Side-chain replacements in a minibinder against intraflagellar transport protein 22

The target was intraflagellar transport protein 22 from Micromonas.

Target sequence: MSTSTVKICVVGPQEGGKTLLCKLLAEQLPADRGYHPTKGLRIQEVERTGPGGIAVNVQLRDCSGDFEAYSQCFPAMALDMDGLIVVYDPDEEGKEPELERWHEAFSTVGDARLDPSQCLVLGIHRGRGGEGAPPKFPISGKLTKLPNAVVEVSGDDVVGSARRVGVEVDRCVQHAVTRKREAEENRLLG

Starting binder sequence: VVEIDFPPKKKWSPKAMKILNEVIKILERAVRNGGSEDDEELAQLKLEQADELQDEEERERKR

A model of the two together, with the target as the first chain:
């Protein structure tokens, strides 16, 4: 029995790690090099683990990081969205205001407002400061009120990278599934 | 995996946006079916329809 698909938009600045995140979750090694999906929208579906260990189909919508070029398309990209992941590079200085713009733009699309539990601000730390160096610029402002984490990702440990990313993403997925089920129950009781 | 490149526009009218939503639904069907060529082509044709509708509406407004 398949539950409904949970739809997660993956957004954030260019080169922040969005496509890397999506490929890691799909366990797709870079078959075509991850050439970069800044050309609008890339959709893929993966199976993840939801509440109670039940398999969930998750639709990942990897949205272009070019905010100005595509901001007018966000309502379509966010159609029926169940969750939002704002991805960033925690070694890049000065990006937090832009992350706030991404969060606001997608969390207020149309009439819907996402609950904070449906959001995740995820830093993809690739170790640019050298092996073992801590992230230089993790979020520190308003976005820290949302679920947030920094995960280590390494080309030398693709399996471990995928697991670390998956732990955080699955938390977001579980919230999205729970809220979707509650909305369905409310319709049936009404 | 499916992809689509939206033309960068300064706005999309409600009518054009409705067609963009149809594009999204077609892409969802395509990804669920393992990358149907018919659906990917249909999504692209619908996108071109929305693009032209928006351009036409802008020309009408500028008259």
């Amino acid at each position: 029995m398949s539950t409904s698909t949970v739809k997660i938009c993956v957004v954030g600045p260019q080169e922040g790690g969005k496509t890397l995140l999506c490929k890691l979750l799909a366990e797709q090694l870079p078959a075509d090099r991850g050439y970069h999906p800044t050309k609008g929208l890339r959709i893929q579906e993966v199976e993840r683990t939801g509440p109670g260990g039940i398999a969930v189909n998750v639709q990942l919508r990897d949205c272009s990081g070019d905010f100005e070029a595509y901001s007018q398309c966000f309502p379509a990209m966010a159609l029926d969205m169940d969750g939002l992941i704002v991805v960033y590079d925690p070694d890049e200085e000065g990006k937090e205001p832009e992350l706030e713009r991404w969060h606001e733009a997608f969390s207020t699309v149309g009439d819907a407002r996402l609950d904070p539990s449906q959001c995740l601000v995820l830093g993809i730390h690739r170790g640019r400061g050298g092996e073992g160096a801590p992230p230089k610029f993790p979020i520190s402002g308003k976005l820290t009120k949302l679920p947030n984490a920094v995960v280590e990702v390494s080309g030398d440990d693709v399996v471990g990278s995928a697991r670390r990313v998956g732990v955080e993403v699955d938390r977001c997925v579980q919230h999205a599934v729970t809220r979707k089920r509650e909305a369905e129950e409310n319709r049936l009781l009404g | 995996v499916v992809e689509i490149d939206f033309p960068p526009k300064k706005k999309w009218s409600p009518k054009a946006m409705k067609i963009l939503n149809e594009v999204i639904k077609i892409l969802e069907r395509a990804v669920r079916n393992g990358g149907s060529e018919d659906d990917e082509e249909l999504a692209q044709l619908k996108l071109e329809q929305a693009d032209e509708l928006q351009d036409e509406e802008e020309r009408e407004r500028k008259r």

All structures and binding outcomes here were computed, and none was checked by experiment.

Binding was evaluated for I26L, which was predicted neither to help nor to hurt. Binder Ile26 lay in the first helix and made no lasting contact with the target, and neither did leucine in its place. Exchanging similar hydrophobic side chains away from the interface probably changed little for the target. The starting design remained the running best.

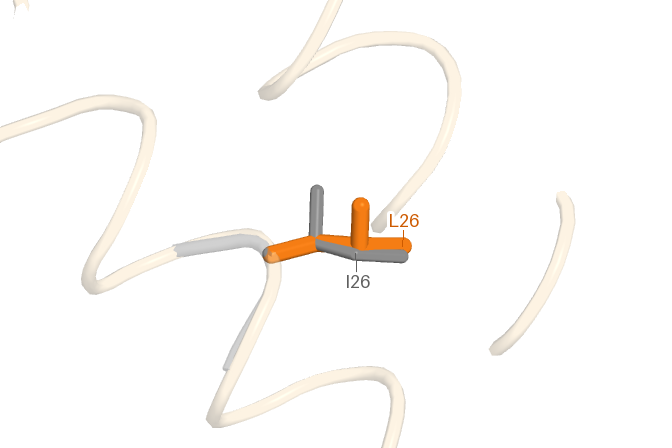
I26L, with the old side chain in gray and the new one in orange; target residues, blue in close-ups, are too distant to appear here. Here and below, any dashes link polar atoms that lie close in one sampled model; a bond that most other predictions lack is treated as absent in the text.

According to the prediction, the N21K candidate bound the target about as well as the running best. Binder Asn21, in the first helix, rested against target Leu79. The longer lysine kept that contact and also reached target Pro75 and Ala76. Its methylene groups could lie along such nonpolar residues, but the wider coverage brought no evident benefit, and Asn21 stayed.

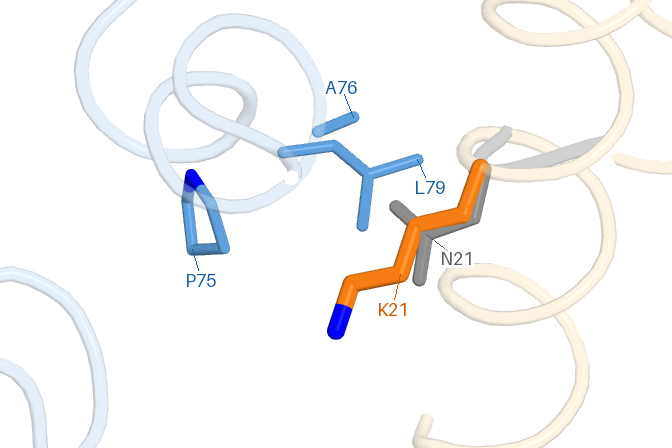
N21K beside target Pro75, Ala76 and Leu79.

With I24V in place, the candidate was expected to match the running best as a binder. Ile24, a turn further along the binder's first helix, touched target Ala76 and Leu79. Valine, shorter by one carbon, reached only Ala76. This suggested that its contact with Leu79 was dispensable, perhaps because binder Asn21 and Lys25 also covered that residue. The replacement was not kept.

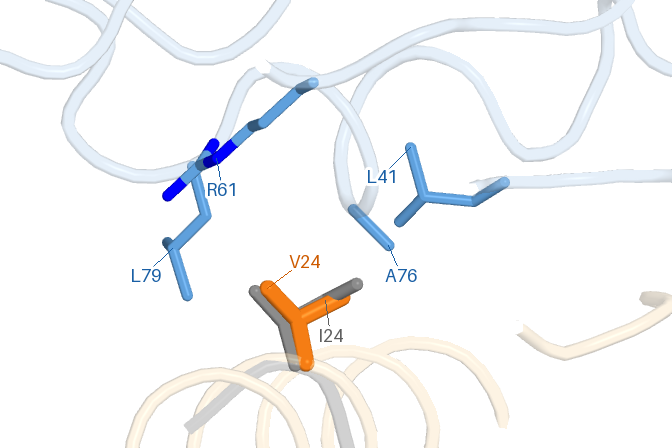
I24V with target Leu41, Arg61, Ala76 and Leu79.

V1S likely favored complex formation, according to the model. Binder Val1, at the amino terminus just ahead of the strand, lay against target Arg42 and Gln44, and serine touched the same residues. The contacts alone therefore did not explain the gain, although a small polar side chain may have suited these polar neighbors better than a branched hydrophobic one. The V1S candidate became the running best.

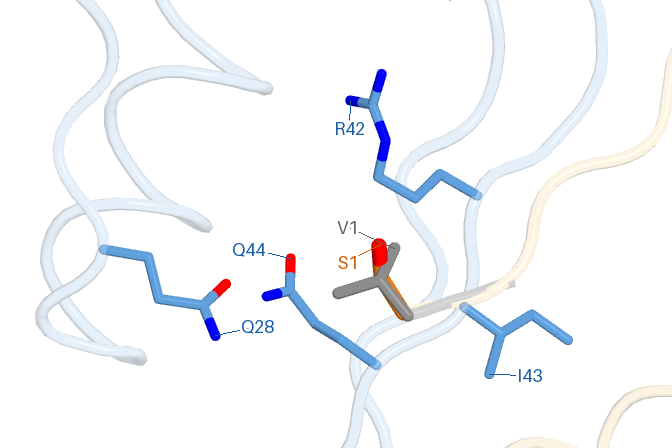
V1S with target Gln28, Arg42, Ile43 and Gln44.

Following E3S, predicted binding to the target was essentially unaltered. Glu3, in the binder's strand, lay against target Arg42 and formed a salt bridge with it. Serine stayed in contact but could not pair with the charge. The salt bridge apparently added little, as is common when water competes for charged groups at a protein surface. Glu3 was retained.

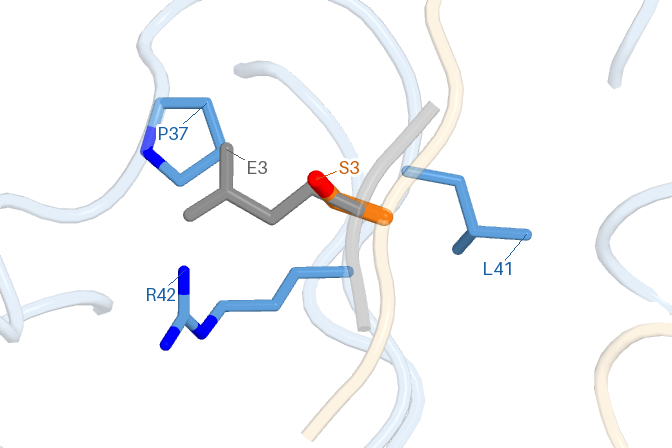
E3S near target Pro37, Leu41 and Arg42.

Binding was next computed for R32K, which neither helped nor hurt it. In the running best, Arg32 of the binder's first helix formed a salt bridge with target Glu45. Lysine preserved the bridge and added a hydrogen bond to target Thr5. Either positive side chain seemed adequate, and the added bond gave no clear advantage, so Arg32 stayed.

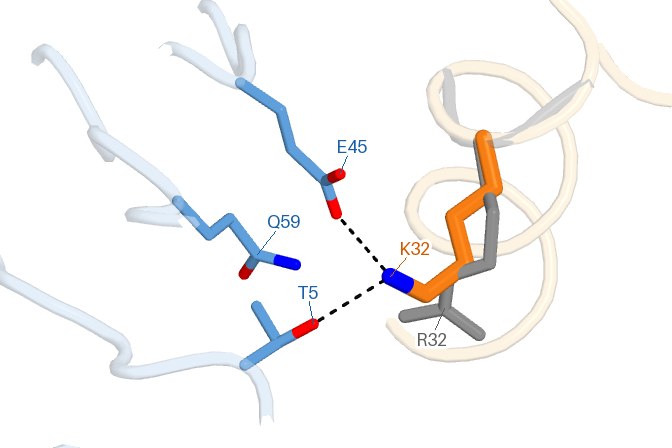
R32K with target Thr5, Glu45 and Gln59.

According to the prediction, the V31K candidate bound the target worse than the running best. Binder Val31, in the first helix, sat against Ile43, Gln44 and Glu45 of a target strand. Lysine touched only Glu45, and the neighboring binder Arg32 lost its salt bridge to that residue. A long, charged side chain probably fitted this spot less well than compact valine, even with an acidic residue nearby. The replacement was dropped.

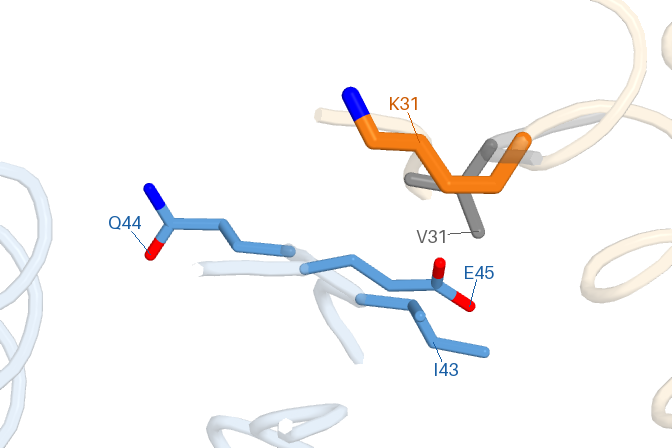
V31K beside target Ile43, Gln44 and Glu45.

With V31M in place, the running best was predicted to remain the better binder. Methionine kept valine's contacts with target Ile43, Gln44 and Glu45, and elsewhere binder Leu20 gained a contact with target Ala76, so lost contacts did not account for the decline. Taken with the lysine result, this suggested that position 31 preferred a short, branched side chain to a long, flexible one, and that hydrophobicity alone was insufficient. Val31 was kept.

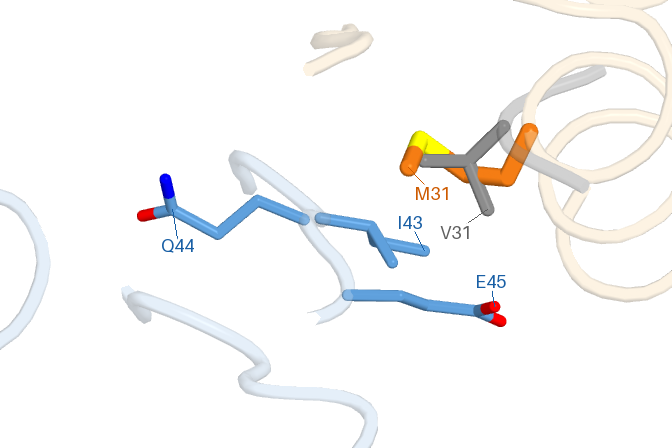
V31M beside target Ile43, Gln44 and Glu45.

S1E likely disfavored complex formation in the model. Like binder Ser1, glutamate lay against target Arg42 and Gln44, and it added salt bridges to target Lys23 and Arg42. These apparently favorable contacts did not explain the result. The cost of restraining a larger side chain and drawing its charge out of water may have outweighed the pairing, which would also fit serine's advantage over the bulkier valine as a preference for small size. Ser1 stayed.

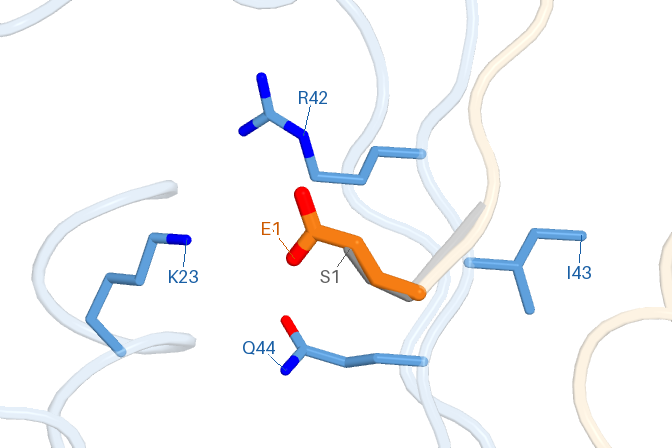
S1E with target Lys23, Arg42, Ile43 and Gln44.

Following K9N, computed binding to the target was enhanced. Binder Lys9, in the loop between the strand and the first helix, only grazed target Gln72. With asparagine there, the binder's backbone formed a hydrogen bond with the backbone of target Ala69, and binder Pro8 came against target Tyr70. In exchange, binder Asp5 lost its hydrogen bond to target Tyr70, binder Phe6 left target Leu41, and binder Arg32 lost its salt bridge to target Glu45.

Because the new bond involved main-chain atoms, asparagine probably acted by letting the loop settle differently against the target. This candidate, carrying V1S/K9N, became the running best.

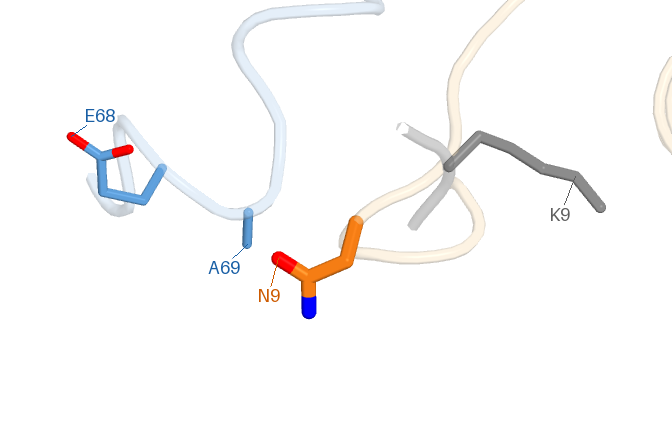
K9N near target Glu68 and Ala69.

Binding was evaluated again for I24V, now on the V1S/K9N background, and the replacement was predicted neither to help nor to hurt. As before, shortening binder Ile24 preserved the contact with target Ala76 and removed the one with target Leu79. The changes at the terminus and in the loop had apparently not made this helix position more demanding. Ile24 was retained.

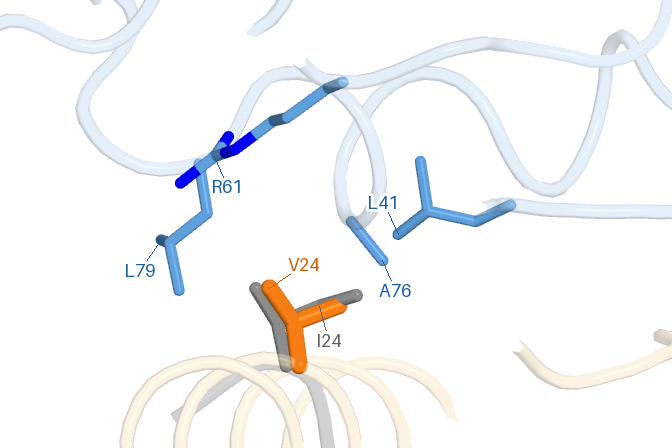
I24V with target Leu41, Arg61, Ala76 and Leu79.

According to the prediction, the L20N candidate bound the target less well than the running best. Leu20, in the binder's first helix, rested on target Ala76, whereas asparagine scarcely reached it. The methyl group of alanine offers no hydrogen-bonding partner to an amide, so the decline plausibly came from trading a nonpolar contact for a poorly matched polar group. The replacement was discarded.

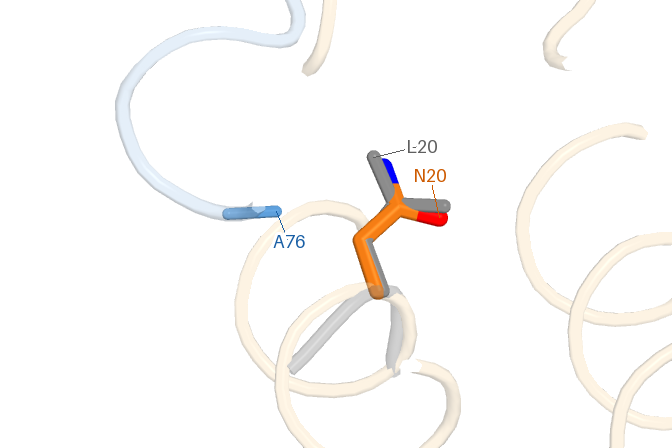
L20N beside target Ala76.

With N21K added to V1S/K9N, the running best was expected to be matched as a binder. Lysine again extended the reach of binder position 21 from target Leu79 to target Pro75 and Ala76. The same neutral outcome on both backgrounds suggested that touching more of this patch from position 21 offered little net gain. Asn21 stayed.

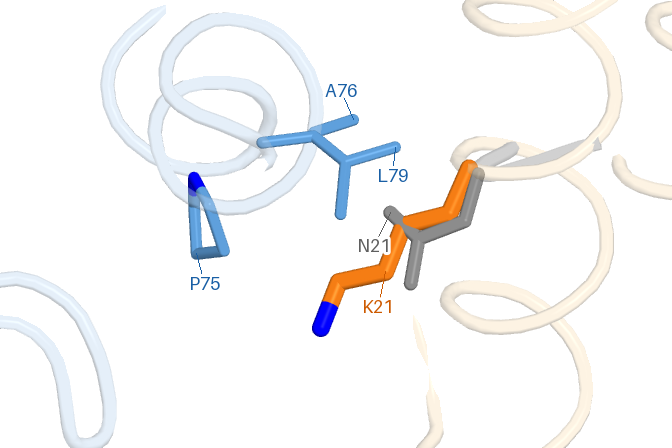
N21K with target Pro75, Ala76 and Leu79.

E48Q likely left modelled complex formation unaffected. Binder Glu48 lay in the second helix, and neither it nor glutamine held a persistent contact with the target. The replacement removed a negative charge while nearly preserving shape, apparently too far from the interface to matter. It was not carried forward.

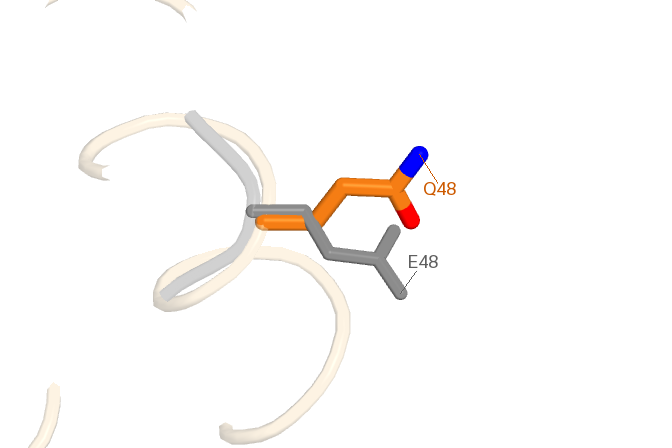
E48Q, with no target residue near enough to be drawn.

Following P8W, predicted binding to the target was reduced. Pro8, in the binder's loop, lay against target Tyr70, but tryptophan found no stable contact with the target. Binder Trp12 also lost its contact with target Cys73, although binder Asp5 regained its hydrogen bond to target Tyr70. Proline restricts the backbone as well as supplying a small nonpolar ring, so a bulky substitute may have unsettled the loop around it. Pro8 was kept.

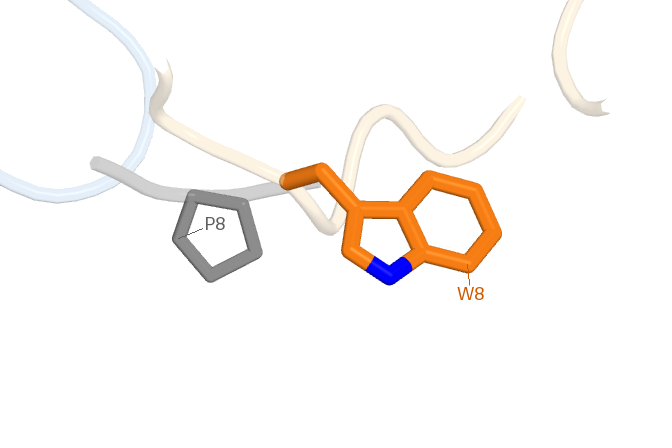
P8W, with the old binder superimposed on the new pose and no target residue close enough to be drawn.

Binding was evaluated for E28F, which hurt it severely in the prediction. Binder Glu28, in the first helix, formed salt bridges with target Lys7 and Arg61, and both touched and hydrogen-bonded to target Gln59. Phenylalanine lay against target Ile43, Gln59 and Arg61 but made none of those polar bonds. Binder Lys25 also lost its salt bridge to target Asp80, and binder Met17 lost contact with target Ala76.

Binder Arg32 recovered its bridge to target Glu45, and binder Lys25 no longer sat close to the like charge of target Lys7, but these changes did not compensate. The large decline suggested that this basic, polar site needed a carboxylate partner, for which an aromatic ring could not stand in. Glu28 stayed.

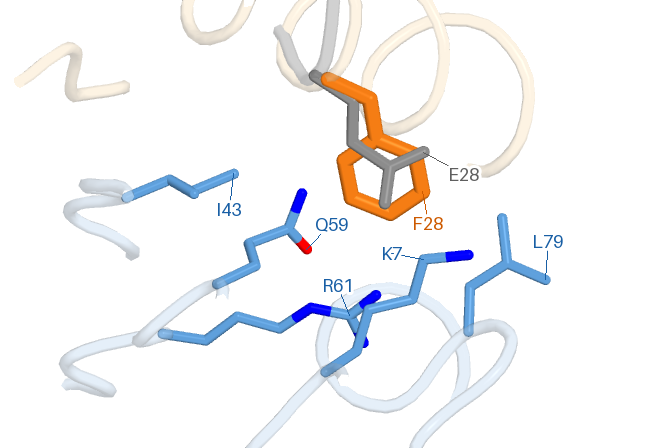
E28F among target Lys7, Ile43, Gln59, Arg61 and Leu79.

According to the prediction, the K10A candidate bound the target worse than the running best. Binder Lys10, in the loop, only brushed target Ala69 and Gln72, and alanine did the same, so the local contacts offered no explanation. Further along the binder, Met17 lost its contact with target Ala76, which hinted at an indirect effect on how the loop positioned the helix. The replacement was dropped.

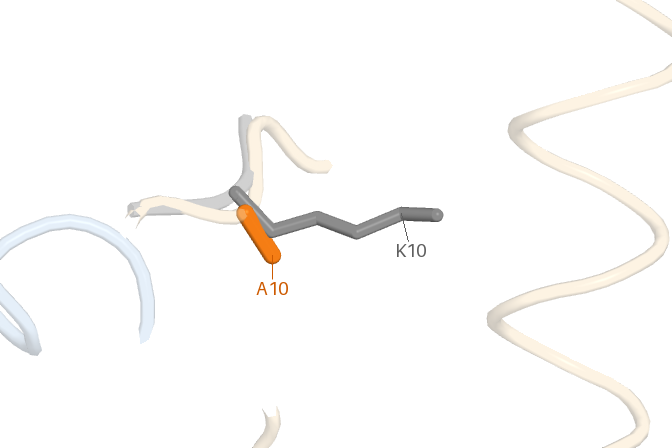
K10A, with no target residue near enough to be shown.

With D5N in place, the candidate was expected to bind about as well as the running best. Asp5, in the binder's strand, lay against target Lys39, and asparagine kept that contact. Aspartate had formed no salt bridge with the lysine in the model, which may be why a neutral residue of similar shape served equally well. Asp5 was retained.

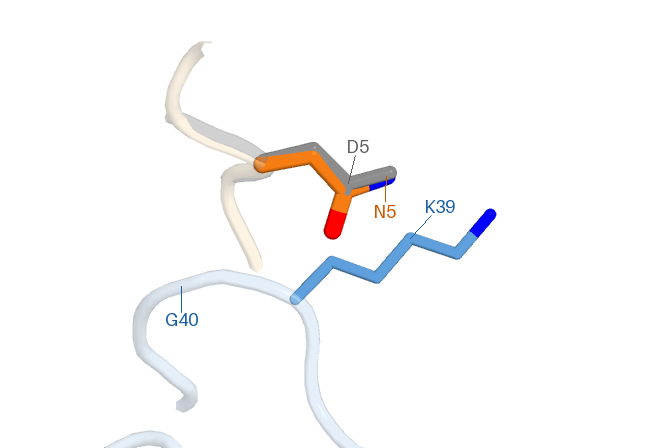
D5N beside target Lys39 and Gly40.

The best design overall was V1S/K9N, which was predicted to bind far better than the starting design and had a confidently modelled interface.

Final binder sequence: SVEIDFPPNKKWSPKAMKILNEVIKILERAVRNGGSEDDEELAQLKLEQADELQDEEERERKR

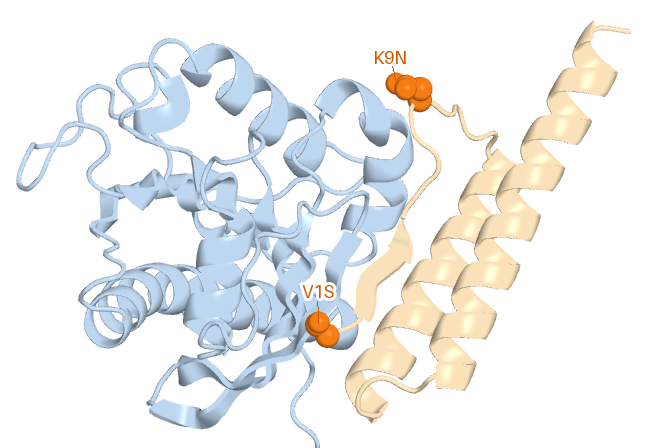
The whole final complex, with the target in pale blue, the binder in pale orange and the side chains that differ from the start as orange spheres.

For this target, the predictions favored a binder that combined strand pairing, a closely fitted loop and a helix with both nonpolar and charged contacts. Binder Val2 and Ile4 made backbone hydrogen bonds with target Ile43 and Leu41, respectively, and small, polar serine did best of the residues tried at position 1. In the loop, binder Phe6 lay against target Gly40, Tyr70, Cys73 and Met77, and binder Trp12 against target Gln72 and Cys73, though neither aromatic residue was varied. Between them, the predictions favored proline at position 8 against target Tyr70, asparagine at 9 with its backbone bonded to target Ala69, and lysine over alanine at 10.

Along the binder's first helix, the strongest predicted preference was for Glu28 over phenylalanine, facing target Lys7, Gln59 and Arg61. The models also favored nonpolar Leu20 against target Ala76 and compact Val31 against target Ile43 to Glu45, and accepted either isoleucine or valine at position 24. Binder Met17, Lys25 and Leu27 added to this face but were untested, while positions 3, 5, 21, 26, 32 and 48 tolerated the replacements tried without benefit. Added contacts or salt bridges did not by themselves signal better predicted binding. The predictions favored avoiding glutamate at position 1, a bulky ring at 8, a polar residue at 20, long side chains at 31 and, above all, an aromatic ring in place of the carboxylate at 28.